An antibody Fv against an anti-sigma factor antagonist

One helical arginine stands out at this site, since both chains of the starting Fv reach it. It belongs to the target, an anti-sigma factor antagonist from Actinospica. Every structure here, and every verdict on whether a change helps, harms or preserves binding, is computed rather than measured.

Target: MASMSVASAFDVRIDRSARQTVVRLIGELDLATCEHMRQAVADDALWDAPVVFDLSALKFCDSSGLRELLDLHRRAAARETPLRLAGVSAEVNRVFELTGALQYFDVYPDVAEALADPAQGSDSGSAGKSADSPES

Starting design: VH: EVQLLESGPGLVKPSQTLSLTCTVSGGSIIRVFLFWSWIRQHPGKGLEWIGYIWLPDVTDYNPSLKSRVAMSVDTSKNQFSLTLSSVTAADTAVYYCARLDFWKSYFDIWGQGTLVTVSS VL: DIQMTQSPSSLSASVGDRVTIACRASQSVYNVLNWYQQKPGKAPKLLIYAASNLQSGVPSRFSGSGSGTDFTLTISSVRPEDFATYFCQQNYNFPVTFGQGTKVDIK

The two are predicted to dock like this:
Amino acid sequence: MASMSVASAFDVRIDRSARQTVVRLIGELDLATCEHMRQAVADDALWDAPVVFDLSALKFCDSSGLRELLDLHRRAAARETPLRLAGVSAEVNRVFELTGALQYFDVYPDVAEALADPAQGSDSGSAGKSADSPES
Amino acid sequence: EVQLLESGPGLVKPSQTLSLTCTVSGGSIIRVFLFWSWIRQHPGKGLEWIGYIWLPDVTDYNPSLKSRVAMSVDTSKNQFSLTLSSVTAADTAVYYCARLDFWKSYFDIWGQGTLVTVSS
Amino acid sequence: DIQMTQSPSSLSASVGDRVTIACRASQSVYNVLNWYQQKPGKAPKLLIYAASNLQSGVPSRFSGSGSGTDFTLTISSVRPEDFATYFCQQNYNFPVTFGQGTKVDIK
């Protein structure tokens, strides 16, 4: 039997700095790839600084993928660590809208805009998307 | 207001499939941030989470049971169900259905529980 | 899996005693820790959520404290109706796990 090459349907690339972490999601996030996502973001050190998830290379996200993103937000809220999504495609954003999930995410057009936002979690006087966190 | 009620046979033979249904009253089962759950309690022991189901087709199961568990939703009857295959005496327990509030991360509404005995 | 270990497994107390039950997580669950009371033949009932918040309708003699890995449920002055088994539960990270329970017997 000939050896078969299997291309990855999903990959996670992490760029860490002292002030922020950028996590790139690449490919398709669905039932078959959710475990890869869970493993890639399992390290608590990832959350030591504000995190931006770059979804610009995310081609597909179904209900299973949405559940993983919601779980990231839930855990980030428990840590009181800012979580931002950047580069969400119109198709994926429509899934957020139709499910009522959009209100829980801080969505930016790109990583540069997400990194430029001066917000620092739940500081007093801050107005913004993170102030509407579902934690209550 | 919202109430949960378990139903199903109380006696199941070894190697067969345990099937339970939870009927939800006083509210819709289709809610984006409410997860419909099964939890069991072995005699004289603690609670074991079996799994939950969200948006009828998204399930998460306890890894220890995943190979034997399936859950489903019947939206027309406002019910969700559990099957556990290849049962043994070790599966004898009180089975609870419960509602998980996803954002608050707790179970806020429980059924009364139903005892299932696995015996020949 | 995050293992939740309770201590003691059981205890006996007289009416009016202060009762303390410990719950330890094998890794941090931050404040995502809940306490439940279960009376014989009944389903569990939520007492404390997010480590320290008292659920509506729960008597003020119950309190919760802790964060990270170490948590405590306290009954400041035990009453006869507090005879029950108490469970901690985390849902910070998959899968959902419960402590093994602490049975409180009233003398």
């Amino acid at each position: 039997m000939a050896s078969m090459s299997v291309a990855s349907a999903f990959d996670v690339r992490i760029d860490r700095s002292a002030r922020q972490t950028v996590v790139r999601l690449i490919g398709e996030l669905d039932l078959a790839t959710c475990e890869h996502m869970r493993q890639a973001v399992a390290d608590d050190a990832l959350w030591d600084a504000p995190v931006v998830f770059d979804l610009s290379a995310l081609k597909f996200c179904d209900s299973s993928g949405l559940r993983e993103l919601l779980d990231l937000h839930r855990r980030a809220a428990a840590r009181e660590t800012p979580l931002r999504l950047a580069g969400v495609s119109a198709e994926v954003n429509r899934v957020f809208e139709l499910t009522g999930a959009l209100q829980y995410f801080d969505v930016y057009p790109d990583v540069a805009e997400a990194l430029a936002d001066p917000a620092q979690g739940s500081d007093s006087g801050s107005a913004g998307k993170s102030a509407d966190s579902p934690e209550s | 207001e919202v109430q949960l009620l378990e139903s199903g046979p109380g006696l199941v033979k070894p190697s067969q499939t345990l099937s339970l249904t939870c009927t939800v009253s006083g509210g819709s089962i289709i809610r984006v941030f409410l997860f419909w759950s099964w939890i069991r309690q072995h005699p004289g022991k603690g609670l074991e989470w079996i799994g939950y189901i969200w948006l009828p087709d998204v399930t998460d199961y306890n890894p220890s049971l995943k190979s034997r568990v399936a859950m489903s939703v019947d939206t027309s009857k406002n019910q969700f169900s559990l099957t556990l295959s290849s049962v043994t005496a070790a599966d004898t327990a009180v089975y609870y259905c419960a509602r998980l509030d996803f954002w608050k991360s707790y179970f806020d509404i429980w059924g009364q529980g139903t005892l299932v005995t696995v015996s020949s | 899996d995050i293992q939740m270990t309770q201590s003691p497994s059981s205890l006996s107390a007289s009416v009016g005693d202060r009762v303390t039950i410990a719950c330890r997580a094998s890794q941090s669950v931050y404040n995502v820790l809940n306490w439940y009371q279960q009376k014989p033949g009944k389903a569990p009932k939520l007492l404390i959520y997010a480590a320290s918040n008292l659920q509506s309708g729960v008597p003020s003699r119950f309190s919760g404290s802790g964060s990270g890995t170490d948590f405590t449920l306290t009954i400041s002055s035990v009453r006869p109706e507090d005879f029950a088994t108490y469970f901690c539960q985390q849902n910070y990270n998959f899968p959902v796990t419960f402590g093994q329970g602490t049975k409180v017997d009233i003398k």

Numbering is sequential along each chain. Binder residues carry VH or VL, and all others are the target's. The arginine is Arg74, and aromatic VH side chains gather around nearby Leu70. Each round starts from the baseline, the best design so far, and is compared with it.

Round 1 is VL Y92F, in CDR-L3, and predicted affinity increases. Removing the hydroxyl costs a hydrogen bond to Arg79, but the ring now lies against that residue as well as Arg75 and Ala78. The backbone hydrogen bond to Arg74 stays. Nonpolar contact may suit this spot better than an exposed polar bond. The change enters the baseline.

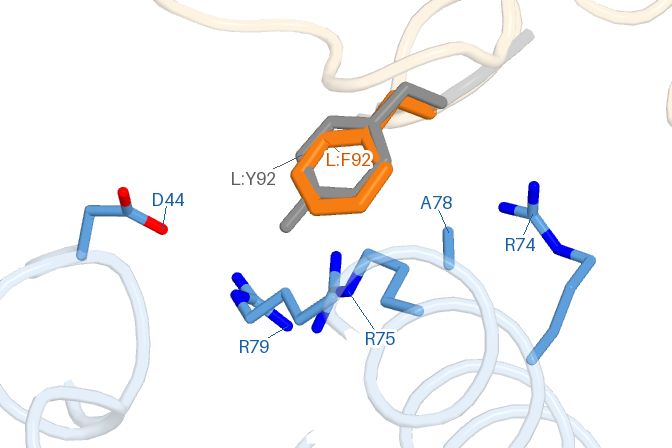
VL Y92F, with the old side chain gray, the new one orange, and target residues including Arg75, Ala78 and Arg79 blue. Throughout, dashed lines are the polar contacts of just the one model drawn; the text follows the consensus of the predictions, so the two can differ.

Round 2 tries VL N91A, also in CDR-L3, and the design is about level by the score. Alanine keeps the hydrogen bond to Arg74, which uses the backbone and presumably needs no particular side chain. Elsewhere, Arg67 trades a salt bridge with VH Asp60 for a hydrogen bond with VH Tyr52. The baseline stands.

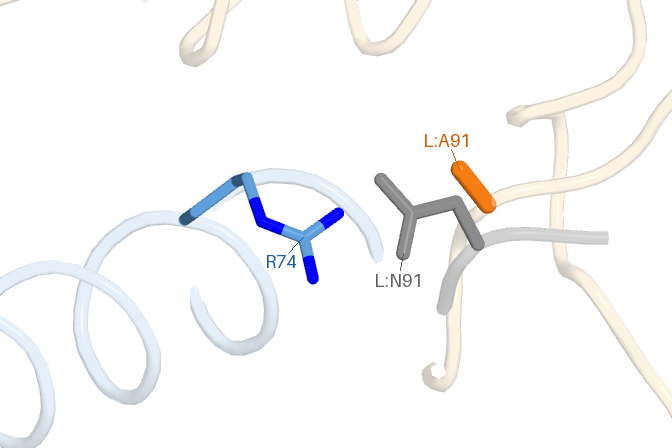
VL N91A beside target Arg74.

Round 3 makes VH Y106K in CDR-H3, and predicted affinity decreases. Neither the tyrosine nor the lysine touches the target consistently, so contacts do not explain the loss. The change is set aside.

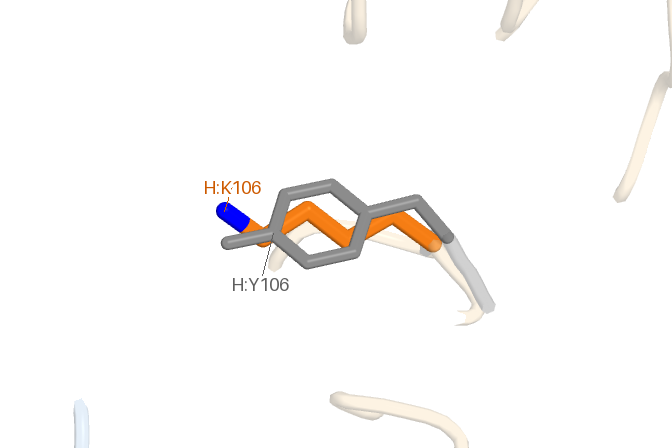
VH Y106K, with no target residue near enough to draw.

Round 4, VH F102I in CDR-H3, is far inferior by the score. Phenylalanine spans Leu70, Asp71 and Arg74, whereas isoleucine reaches only Leu70, and neighboring VH Trp103 also loses Arg74. In this setting, the shorter, branched side chain seems to cover too little of the helix. The baseline is unchanged.

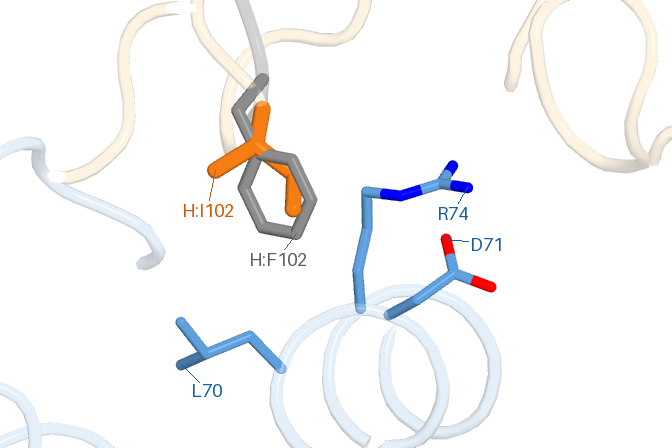
VH F102I with target Leu70, Asp71 and Arg74.

Round 5 is VL Y30G, in CDR-L1. Predicted affinity decreases sharply. In the baseline, this tyrosine hydrogen-bonds to Asp44 and rests against both it and Arg79. Glycine only grazes Arg79, and a new hydrogen bond from VL Asn93 to the Ala42 backbone apparently cannot replace the ring and its hydroxyl. Tyrosine stays.

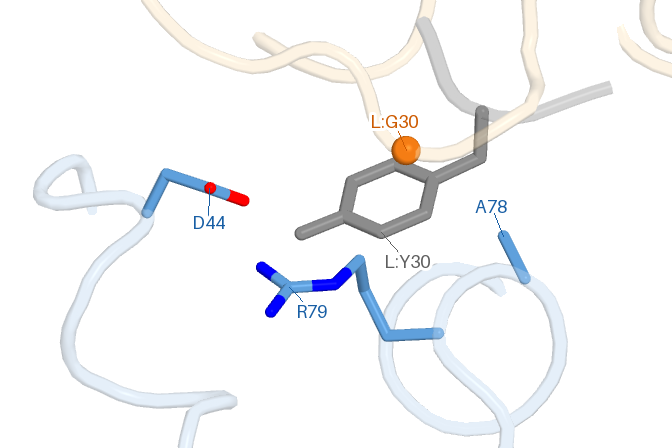
VL Y30G near target Asp44, Ala78 and Arg79.

Round 6 combines VH F33Y+S105T with VL Y30A and is far inferior by the score. Beforehand, VH Phe33 in CDR-H1 touches Leu70 and Tyr104, VH Ser105 in CDR-H3 hydrogen-bonds to Arg74, and VL Tyr30 links Asp44 and Arg79. The variant cannot be placed reliably on the target, so its contacts are unknown. Losing the VL tyrosine echoes round 5, but any of the changes could contribute. None is kept.

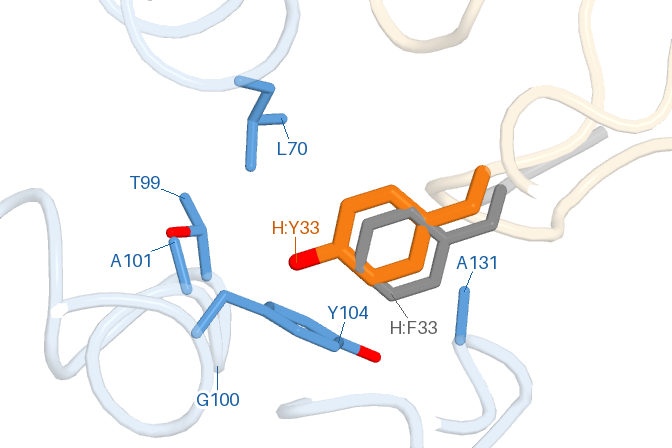
VH F33Y among target residues including Leu70, Ala101 and Tyr104.

Round 7 combines VH F102I+Y106K with VL N53K in CDR-L2, and it is superior by the score. The Fv shifts on the target. VH Ile102 lacks the phenylalanine's contact with Asp71 but now reaches Arg74 as well as Leu70. In CDR-H1, VH Val32 gains Ala101 and Tyr104, and VH Phe33 gains Phe105. In CDR-H2, VH Trp54 leaves Leu70, and VH Val58 leaves Ser63 and Ser64.

Neither new lysine makes a lasting target contact. Both VH changes were harmful alone, so their effects depend on context, and VL N53K has no separate test. Fuller packing against the hydrophobic patch around Tyr104 may explain the gain. All three changes enter the baseline.

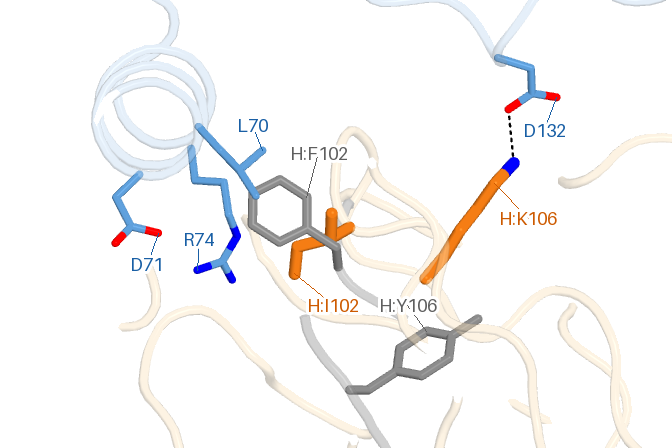
VH F102I+Y106K with target Leu70, Asp71, Arg74 and Asp132.

Round 8, VL F92L, leaves predicted affinity essentially unchanged. Phenylalanine in the new baseline touches Ala78, while leucine leans on Arg75 and makes backbone hydrogen bonds to Arg74 and Arg75. VH Trp54 picks up Ser63 and Leu70, but VH Val32 and VH Phe33 lose Ala101. The gains and losses may cancel, and phenylalanine is retained.

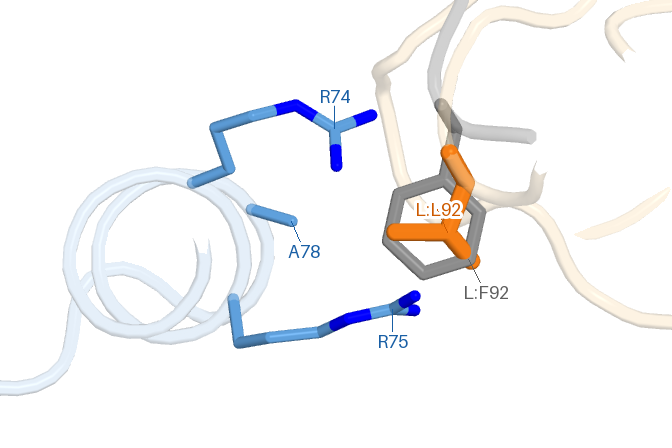
VL F92L beside target Arg74, Arg75 and Ala78.

Round 9 makes VH R31N+L34Y+W103R, and predicted affinity decreases. The two CDR-H1 positions have little or no target contact before or after. VH Trp103 in CDR-H3, however, nestles among Leu70, His73, Tyr104, Phe105 and Ser130 and hydrogen-bonds to His73. Arginine keeps only Tyr104, and as the Fv moves, VH Phe33 loses Leu70, Ala101 and Phe105. The missing indole is a plausible cause, though this round does not isolate it. The baseline holds.

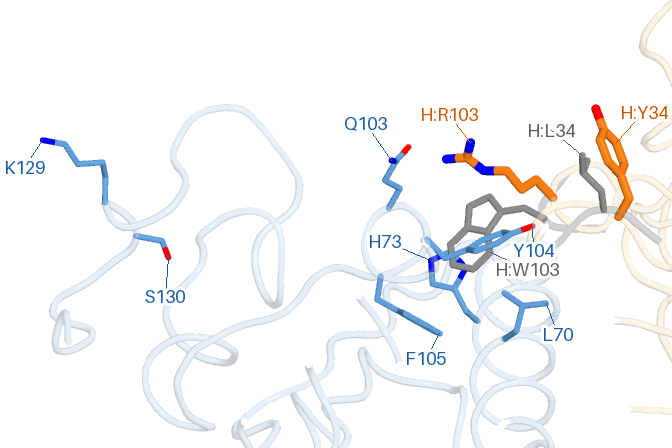
VH L34Y+W103R with target residues including Leu70, His73 and Tyr104.

Round 10, VH F33I+D101E+W103N, is inferior by the score. VH Phe33 had covered Leu66, Leu70, Ala101, Tyr104 and Phe105. Its replacement touches only Tyr104, as does the asparagine replacing VH Trp103. VH Glu101 in CDR-H3 brushes Pro134, where aspartate had no regular partner. The Fv shifts, and VH Phe35 and VH Ile102 both lose Leu70, suggesting a loosened hydrophobic core. The changes are dropped.

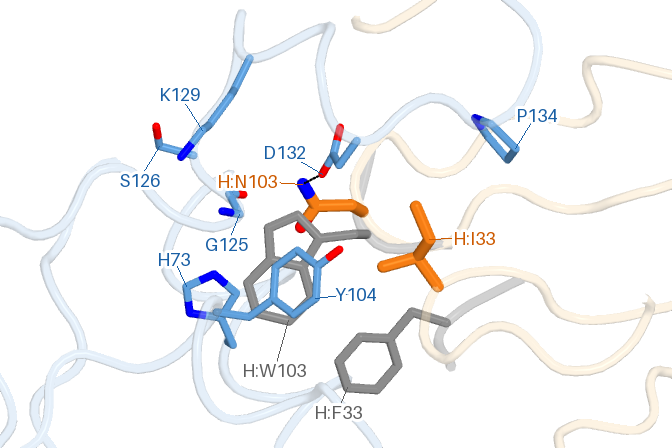
VH F33I+W103N near target residues including His73, Tyr104 and Pro134.

Round 11 joins VH Y52L+S105G to VL Y30W, and predicted affinity decreases steeply. The original side chains hydrogen-bond to Arg67, Arg74 and Asp44 respectively, from CDR-H2, CDR-H3 and CDR-L1. Each replacement removes a hydroxyl, which may matter, but no trustworthy model of the complex emerges to show what happens instead. Nothing carries forward.

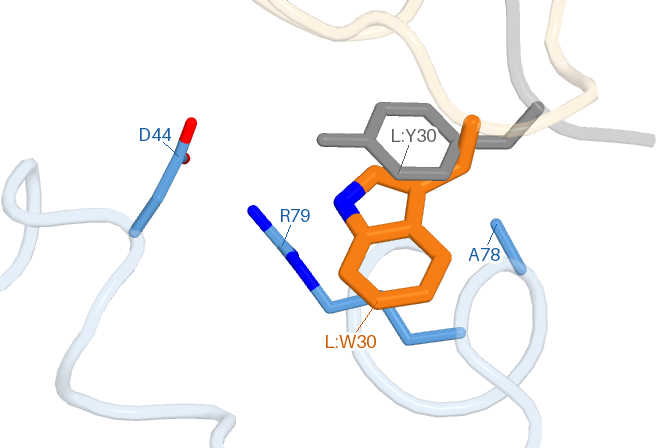
VL Y30W with target Asp44, Ala78 and Arg79.

Round 12 is VH W54F, in CDR-H2, and it roughly ties with the baseline by the score. The smaller ring keeps Leu66 and Arg67 and adds Leu70. Nearby, VH Leu55 gains a backbone hydrogen bond to Ser63, while VH Val32 loses Tyr104. Either aromatic seems adequate here, and tryptophan remains.

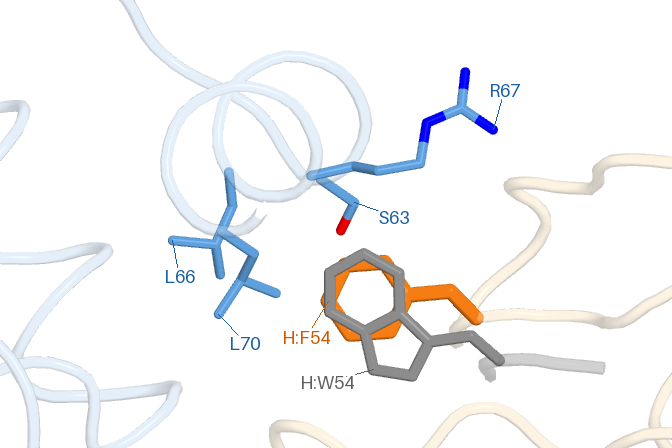
VH W54F beside target Ser63, Leu66, Arg67 and Leu70.

Round 13 tests VH W103R alone, and predicted affinity decreases. Arginine retains Tyr104 and reaches toward the target's tail, forming a salt bridge with Asp132 and a hydrogen bond to the Ala131 backbone. It gives up Leu70, His73, Phe105 and Ser130, and the repositioned CDR-H1 loses contacts with Ala101. A charge pair on a probably flexible tail appears a poor exchange for a well-packed indole. The baseline keeps tryptophan.

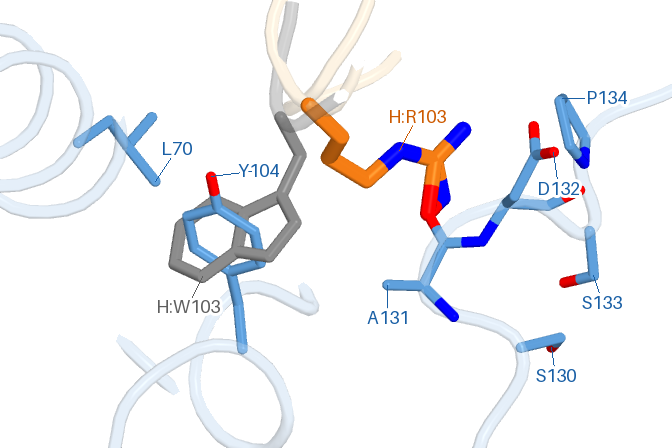
VH W103R with target residues including Tyr104, Ala131 and Asp132.

Round 14 makes VH L100D+I102F+W103Q, all in CDR-H3, and the result is far inferior by the score. VH position 100 stays off the target, and VH Phe102 touches Leu70 and Arg74 as isoleucine did. Glutamine rests on His73 and Tyr104 but lacks the tryptophan's wider packing and hydrogen bonds. The Fv moves, and VH Phe33 loses Ala101 and Phe105. The new aspartate might also disturb the loop, but the effects cannot be separated. All are discarded.

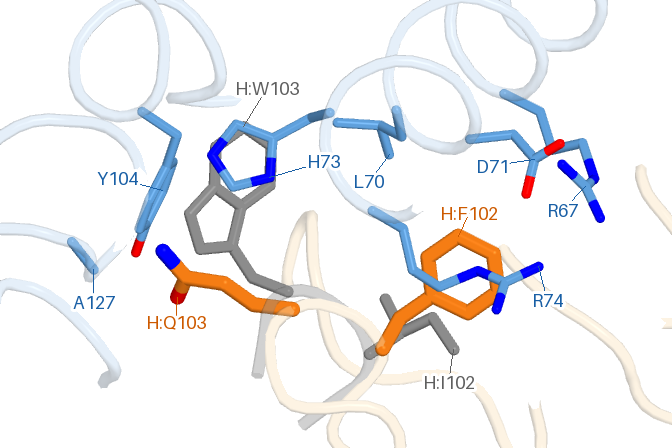
VH I102F+W103Q among target residues including Leu70, His73, Arg74 and Tyr104.

In round 15, VH V32F+K106N comes with VL Y30L, and predicted affinity decreases greatly. VH Val32 had sat against Thr99, Gly100, Ala101 and Tyr104. Phenylalanine there reaches Leu66, Leu70, Ala101, Tyr104 and Phe105 in a shifted complex, while VH Phe33 loses Leu70, Ala101 and Phe105. The new ring seems to displace its neighbor. VL Leu30 keeps Ala78 and Arg79 but loses the hydrogen bond to Asp44, another possible cost. VH position 106 still has no stable contact. The baseline stands.

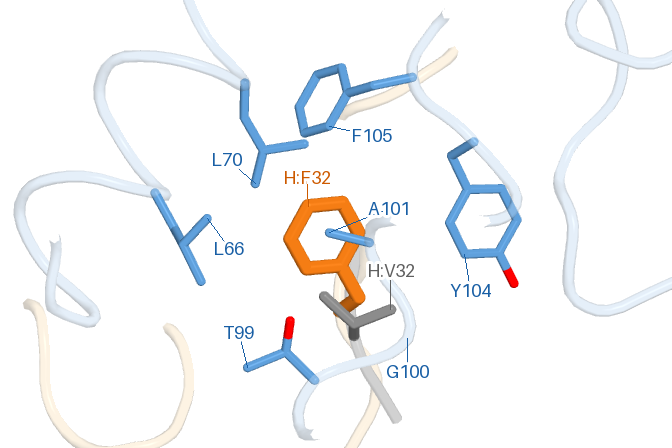
VH V32F near target residues including Leu70, Thr99, Ala101 and Tyr104.

Round 16, VH I102F+W103R with VL N91D, is far inferior by the score. VH Phe102 spreads over Arg67, Leu70, Asp71 and Arg74, more than isoleucine covers, and VL Asp91 preserves the backbone bond to Arg74. But VH Arg103 only skims His73, Arg74 and Tyr104, and the Fv shifts, taking VH Phe33 off Ala101 and Phe105. The added helix contact apparently cannot offset these losses. The changes are not adopted.

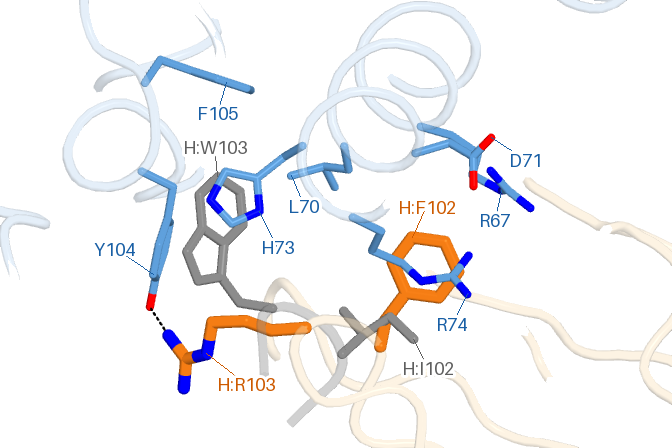
VH I102F+W103R with target residues including Arg67, Leu70, His73 and Arg74.

Round 17 is VH F35N+I102V+K106D, and predicted affinity decreases sharply. In the baseline, VH Phe35 in CDR-H1 contacts Arg67 and Leu70, VH Ile102 contacts Leu70 and Arg74, and VH Lys106 has no steady partner. The variant's placement is too uncertain to read contacts from. Less hydrophobic cover for Leu70 and the charge reversal are both possible causes. The baseline is retained.

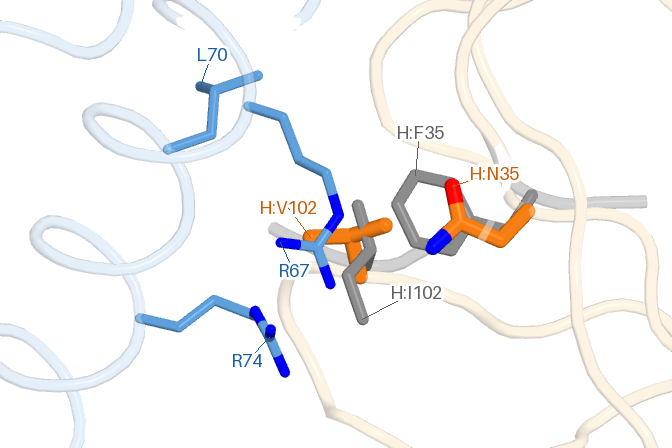
VH F35N+I102V beside target Arg67, Leu70 and Arg74.

The best design overall comes from round 7 and carries VH F102I+Y106K and VL N53K+Y92F. It is superior to the start by the score, and its interface is predicted with confidence.

Final design: VH: EVQLLESGPGLVKPSQTLSLTCTVSGGSIIRVFLFWSWIRQHPGKGLEWIGYIWLPDVTDYNPSLKSRVAMSVDTSKNQFSLTLSSVTAADTAVYYCARLDIWKSKFDIWGQGTLVTVSS VL: DIQMTQSPSSLSASVGDRVTIACRASQSVYNVLNWYQQKPGKAPKLLIYAASKLQSGVPSRFSGSGSGTDFTLTISSVRPEDFATYFCQQNFNFPVTFGQGTKVDIK

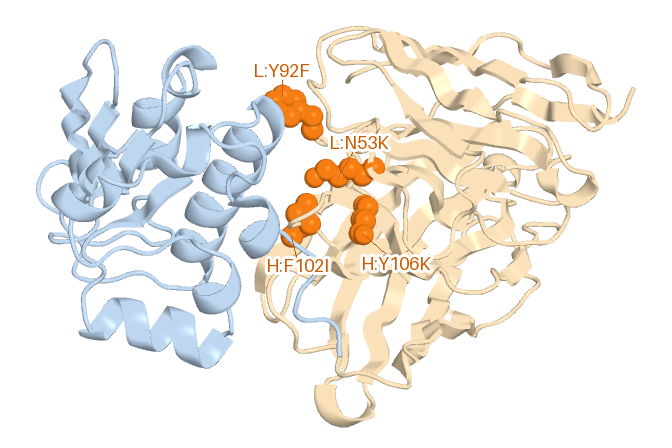
The final complex, with the target pale blue, the binder pale orange, and side chains that differ from the start as orange spheres.

For this target, the predictions favor hydrophobic cover over Leu70 and the patch of Ala101, Tyr104 and Phe105. VH Trp103 supplies a broad ring and hydrogen bonding to His73, and every design replacing it fares worse. VH Phe33 and VH Phe35 complete the cover, with compact VH Val32 alongside, although these are only tested in combinations. VH position 102 suits a hydrophobic side chain that reaches both Leu70 and Arg74, with isoleucine favored only together with its companion changes.

Around that core, the predictions favor keeping VL Tyr30 against Asp44 and Arg79 and, less certainly, the hydroxyls of VH Tyr52 and VH Ser105 at Arg67 and Arg74. VL position 92 suits phenylalanine or leucine, VH position 54 accepts tryptophan or phenylalanine, and VL position 91 tolerates alanine. They argue against stripping VL Tyr30, putting polar or charged residues in place of the central aromatics, and trading core packing for a salt bridge to the target's tail.